Biochemist: What is the target, and what do we start from?

Structural biologist: It is an anti-sigma factor antagonist from Solirubrobacter, possibly just one domain of the protein. The binder is a nanobody.

Biochemist: Here are the sequences, each numbered sequentially rather than by an antibody scheme.

Target: MKPPVFEIESREADGTVLLALSGELDLAGAPELDAALSSVREAGKGLTIDLSELDFIDSSGLGVLVRFHNAAGTAGYEYSVIAGPPPVHRAFVLSGLDQALPFAARS

Starting nanobody: EVQLVESGGGLVQAGGSLGLSCSASGLNFAGSSWGWYRQAPGKQREFVARIFVTGFTAYADTVKGRFTISRDNAKNTVYLQMNSLKPEDTAVYYCSSHQGGSEEYWGQGTLVTVSS

Where is the site?

Structural biologist: It spans the target's N-terminal stretch, including a strand carrying E7, I8 and S10, and a helix running through E32, A35, S39 and E42. The nanobody meets it with CDR2, CDR3 and framework residues. All structures and effects on binding here come from computer predictions, not measurements.

Biochemist: What does H98R, in CDR3, do?

Structural biologist: This candidate is expected to be a weaker binder than the start. H98 lies against target E7 and hydrogen-bonds to it. Arginine might seem a natural partner for glutamate, but the prediction finds no reliable pose, leaving no new contacts to examine. We keep the starting design.

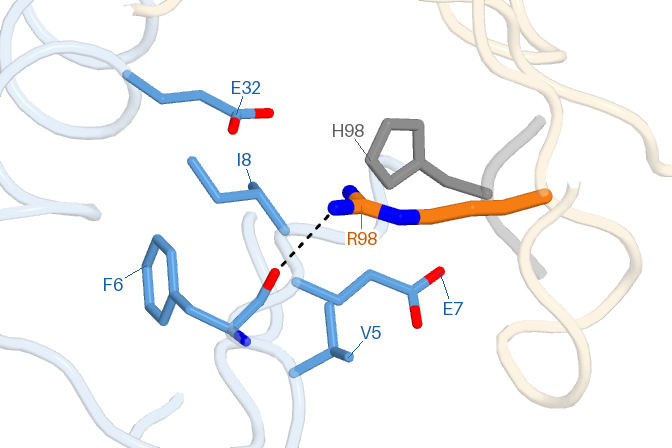
H98R near target F6, E7 and E32, with the old side chain in gray, the new one in orange and target residues in blue. Only one of the repeated predictions is pictured each time, with dashes for its possible hydrogen bonds; the text counts only contacts that most of the models share.

Biochemist: What about S33D, F52V, A58Y and G101H together?

Structural biologist: We expect a much weaker binder. In the starting CDR2, F52 rests on target I8, S10 and A36, and A58 on target A35. S33 in CDR1 and G101 in CDR3 only graze the target. Shrinking one packing residue and enlarging another could spoil the fit, but without a trustworthy pose or separate substitutions, the blame cannot be assigned.

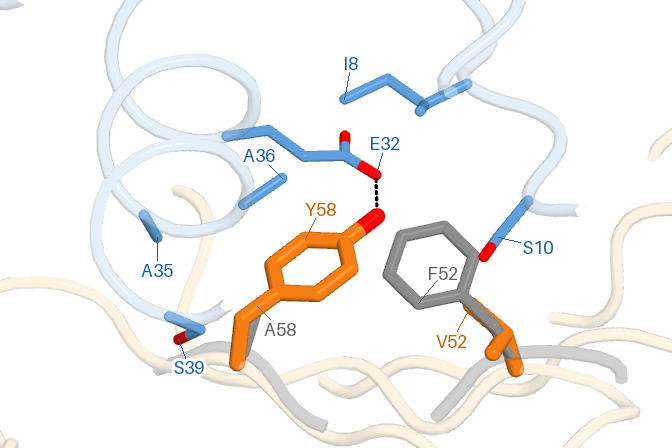
A58Y and F52V beside target I8, S10, A35 and A36.

Biochemist: And F56L, in CDR2?

Structural biologist: It is expected to be a stronger binder, and becomes the running best. F56 lies on the target helix at S39, V40 and A43. Leucine keeps S39 and V40 but gives up A43, while binder E104 loses touch with target V5. Those losses don't explain a gain, though a smaller, more flexible hydrophobic side chain may sit more comfortably here.

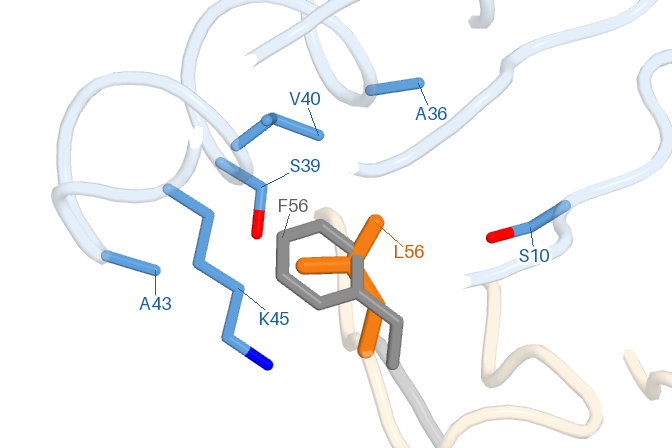
F56L with target S39, V40 and A43.

Biochemist: Suppose we add H98R, G100N, G101K and S102W, all in CDR3.

Structural biologist: A stronger binder is predicted, so all four carry forward into the running best. R98 still lies against target E7, but trades histidine's hydrogen bond there for one to the backbone of target F6 and a salt bridge with target E32. G101 has a backbone hydrogen bond to target E9. K101 instead pairs its backbone with that of target V5, packs against target P4, S22 and G23, and forms a salt bridge with target D55.

W102 reaches target P4, where serine has no lasting contact, and position 100 remains peripheral. Binder E104 regains target V5, while binder R50 loses its bonds to target E7 and I8, and binder L56 leaves target S39. No single substitution can take the credit. Since H98R fares poorly alone, arginine's value here seems to depend on its neighbours.

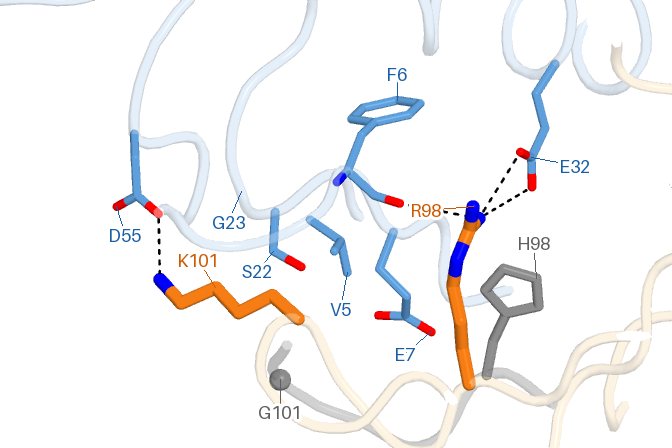
G101K and H98R near target V5, F6, E32 and D55, with the old binder laid onto the new pose.

Biochemist: How does W102V compare with that running best?

Structural biologist: It is expected to be a weaker binder. Tryptophan covers target P4, whereas valine merely brushes target V5. Neighbouring K101 also loses its packing on target P4 and G23 and its backbone bond to V5. Aromatic rings stack well on proline, and this one may hold the whole loop tip in place. W102 stays.

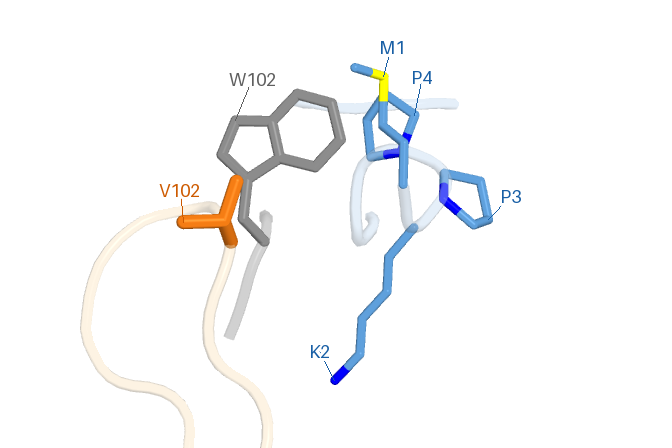
W102V beside target K2, P3 and P4.

Biochemist: What happens with F52E?

Structural biologist: The prediction is for a weaker binder. Phenylalanine bridges the target's strand and helix through I8, S10 and A36, while glutamate hardly reaches I8 and S10. A charged group is probably a poor cover for this largely nonpolar patch, so F52 remains.

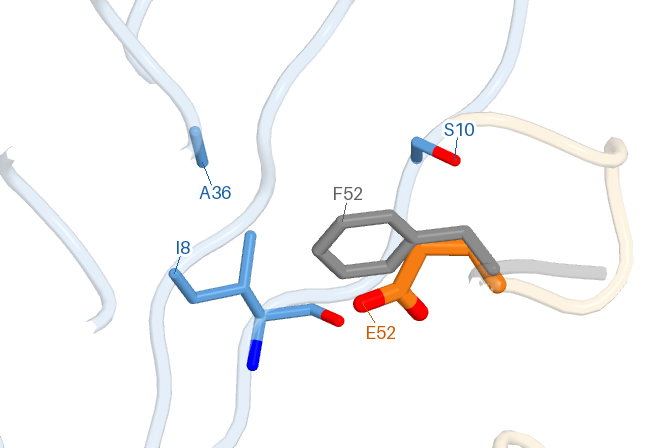
F52E with target I8, S10 and A36.

Biochemist: And R98L?

Structural biologist: That candidate is expected to be a much weaker binder. Leucine can supply neither arginine's salt bridge to target E32 nor its hydrogen bond to the backbone of target F6. The nanobody adopts a different pose, with L98 against target L94 and S95. I infer that arginine's polar contacts help position this version of CDR3, and we retain it.

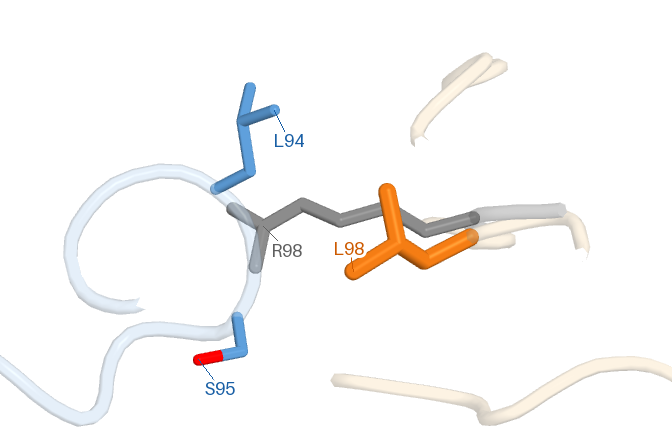
R98L near target L94 and S95, with the old binder laid onto the new pose.

Biochemist: What does F52I give?

Structural biologist: A far weaker binder, by prediction. Isoleucine holds on to target I8 but loses S10 and A36. Binder A58 picks up target A36, while binder T54 loses target R11. Being hydrophobic is apparently insufficient, as a branched side chain doesn't span what the flat ring does. The running best is unchanged.

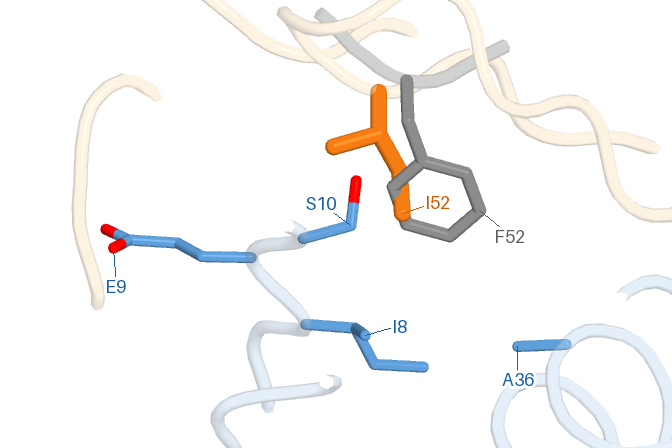
F52I alongside target I8, S10 and A36.

Biochemist: Take L56K, Y59P, R98Q and E104I as a set.

Structural biologist: Together they are expected to make a much weaker binder, and no dependable pose emerges. In the running best, L56 touches target V40, Y59 skims target A35, R98 pairs with target E32, and E104 lies on target V5. The set puts a charge at a hydrophobic contact, removes arginine's charge and restricts the backbone with proline. Any of these could matter, and none is kept.

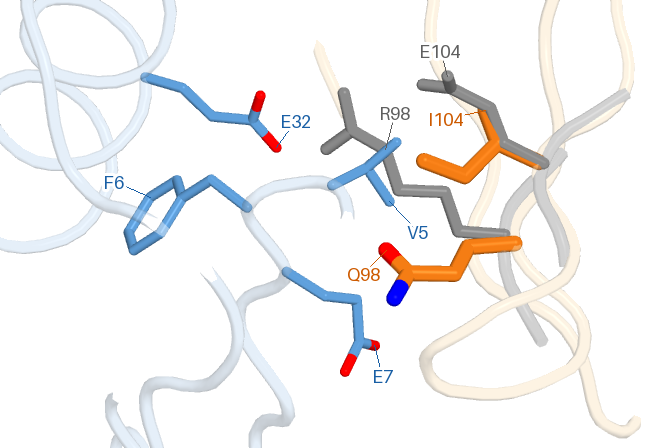
R98Q and E104I near target V5, F6, E7 and E32, with the variant laid onto the earlier design's pose.

Biochemist: What about F52V by itself?

Structural biologist: This is also expected to be a much weaker binder. No convincing pose is found, and valine is presumably too short to cover target I8, S10 and A36 as phenylalanine does. It may have contributed to the earlier combined result, although that doesn't clear the accompanying substitutions. We keep F52.

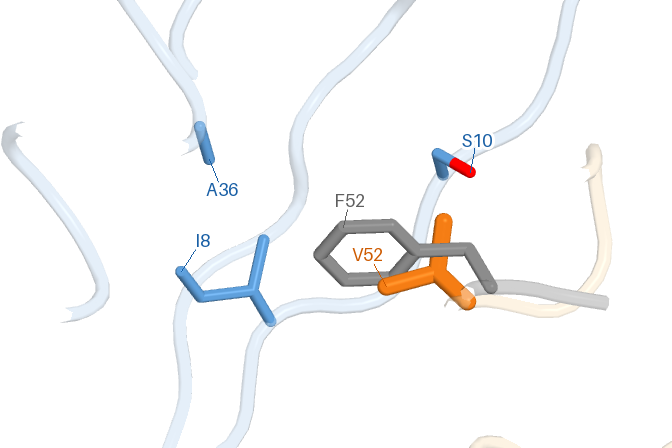
F52V near target I8, S10 and A36.

Biochemist: How does L56E fare?

Structural biologist: We expect a far weaker binder, so leucine stays. Its nonpolar contact with target V40 would give way to a carboxylate, which is costly to shield from water. That is an inference, because the candidate has no reliable pose to inspect.

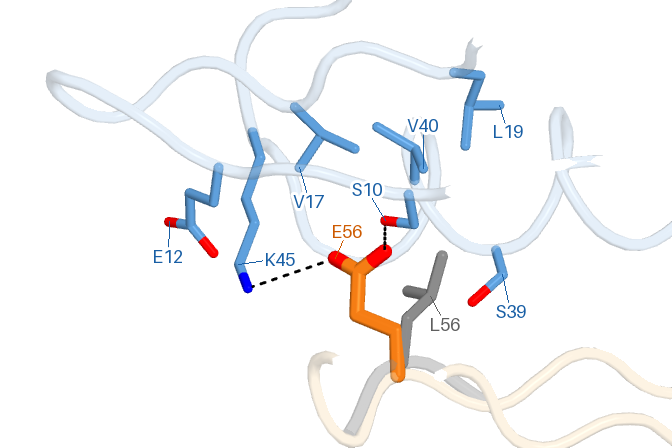
L56E among target E12, L19, S39 and V40.

Biochemist: And R50F, also in CDR2?

Structural biologist: The expectation is a much weaker binder. R50 lies against target E32 and forms a salt bridge with it, whereas phenylalanine only grazes target I8. Binder K101 gains a backbone hydrogen bond to target E7, but binder L56 comes off target V40. Target E32 seems to need this positive partner even with R98 present, so R50 is retained.

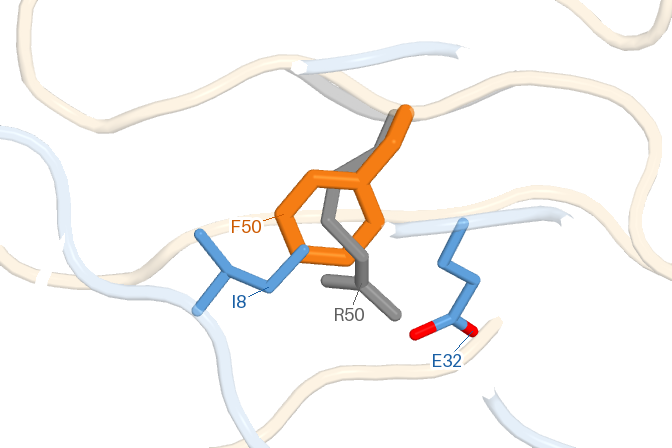
R50F with target I8 and E32.

Biochemist: What if L56F restores the original residue?

Structural biologist: It is expected to be a weaker binder than the running best. Leucine sits on target V40, while the ring now makes only glancing contact with target S39. Leucine is thus favored with either version of CDR3, perhaps because it fits the helix surface more easily, and it stays.

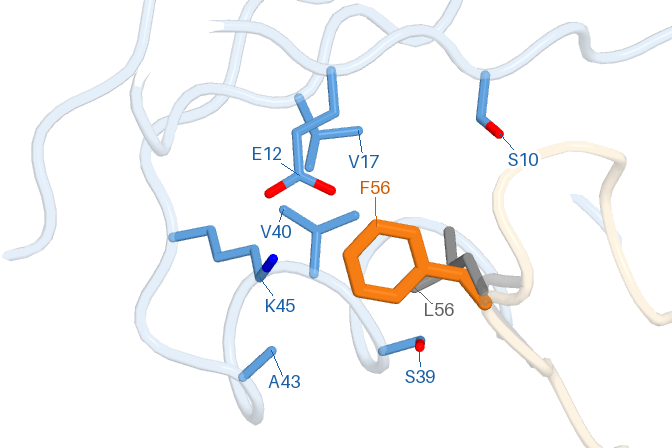
L56F beside target S39, V40 and A43.

Biochemist: And L56S?

Structural biologist: A much weaker binder is expected, and the prediction settles on no clear pose. Serine is small and polar, so it probably cannot replace leucine's packing on target V40. Simply being smaller than phenylalanine is not enough, and we keep L56.

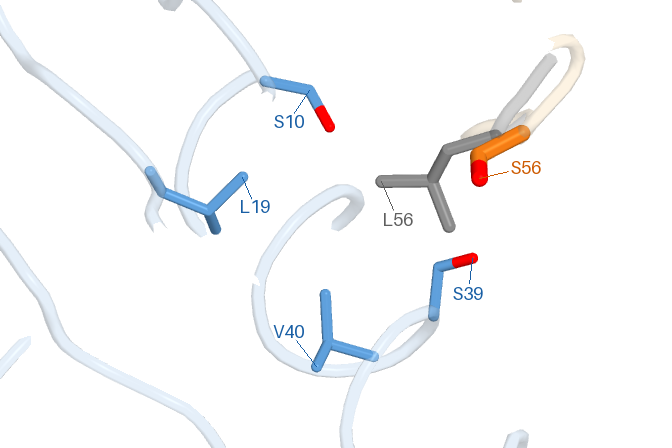
L56S near target L19, S39 and V40, with the variant laid onto the earlier design's pose.

Biochemist: F52Y adds a hydroxyl to the ring. What follows?

Structural biologist: It is expected to be a far weaker binder. Tyrosine leaves the patch formed by target I8, S10 and A36 and just brushes target E32, while binder K101 loses target G23. The patch may have no room or bonding partner for the hydroxyl. F52 remains, although the contacts don't explain why tyrosine, isoleucine and valine all fare worse than glutamate.

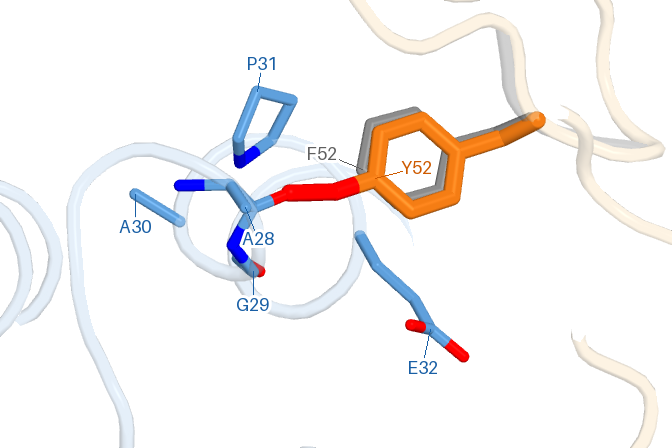
F52Y near target A30, P31 and E32, with the old binder laid onto the new pose.

Biochemist: What does T54D, in CDR2, do?

Structural biologist: This candidate is expected to be a stronger binder and takes over as the running best. Like threonine, aspartate touches target S10 and hydrogen-bonds to it, but it drops the packing on target R11. A carboxylate may accept that hydrogen bond more effectively. No salt bridge with R11 appears, however, and the contacts alone don't account for the gain.

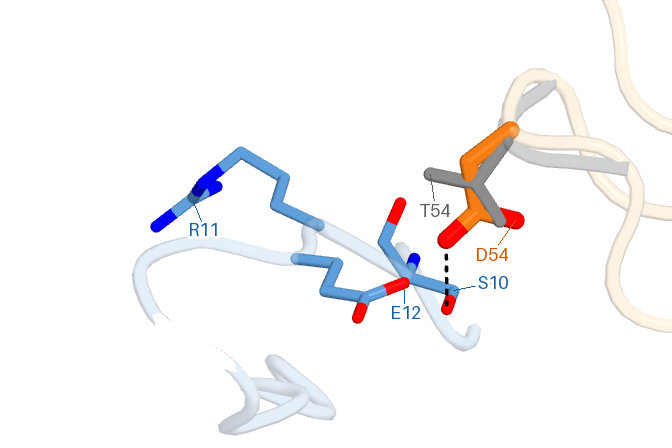
T54D with target S10, R11 and E12.

Biochemist: What about T57I, N100L, K101L and W102F together?

Structural biologist: They are expected to give a much weaker binder, with no credible pose, so the running best stands. T57 bonds to target S39 through its backbone, which isoleucine could in principle preserve, and N100 is peripheral. Leucine cannot make K101's salt bridge to target D55, and phenylalanine offers target P4 a smaller ring than W102 does. Those are plausible costs, but this candidate cannot separate them.

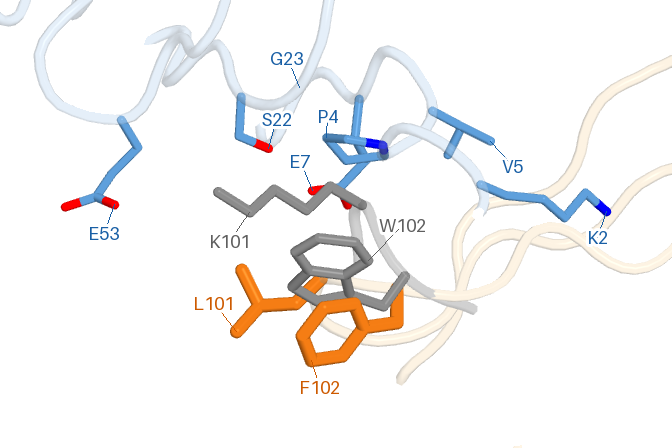
K101L and W102F near target P4, V5, S22 and G23, with the variant laid onto the earlier design's pose.

Biochemist: Which design is best overall?

Structural biologist: The one carrying T54D, F56L, H98R, G100N, G101K and S102W. It is expected to be a much stronger binder than the start, and its interface is predicted with confidence.

Final nanobody: EVQLVESGGGLVQAGGSLGLSCSASGLNFAGSSWGWYRQAPGKQREFVARIFVDGLTAYADTVKGRFTISRDNAKNTVYLQMNSLKPEDTAVYYCSSRQNKWEEYWGQGTLVTVSS

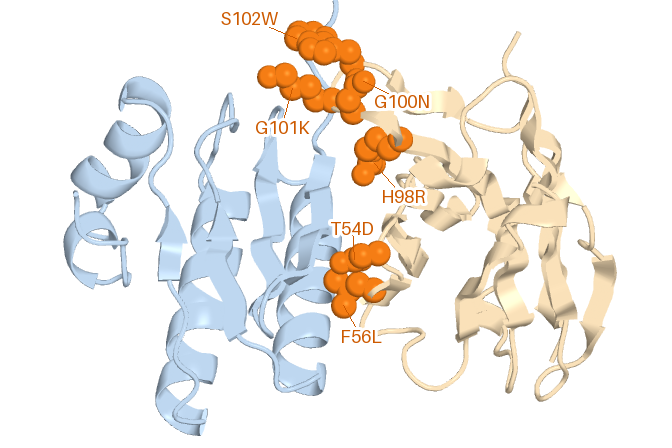
The final complex, with the target in pale blue, the binder in pale orange and side chains that differ from the start as orange spheres.

Biochemist: So what does this target want from a binder?

Structural biologist: The predictions favor hydrophobic side chains of particular shapes in CDR2: phenylalanine at 52 across target I8, S10 and A36, and leucine at 56 against target S39 and V40. Beside them, aspartate at 54 is preferred to threonine as a partner for target S10.

They also favor positive partners for the target's acidic residues. Binder R50 and R98 both pair with target E32, though R98 is favored only with the accompanying CDR3 substitutions. In that loop, K101 reaches target D55 and the backbone of target V5, apparently supported by the large W102 ring on target P4. The framework contributes Y37 at target E32, F47 against the helix and K64 at target E42, but these go untested, as does the possible repulsion between binder D61 and target D34.

The changes to avoid, by these predictions, are swapping either arginine for a hydrophobic residue, trimming 102 to valine, putting a small polar, acidic or phenylalanine side chain at 56, and replacing F52, even with something as similar as tyrosine.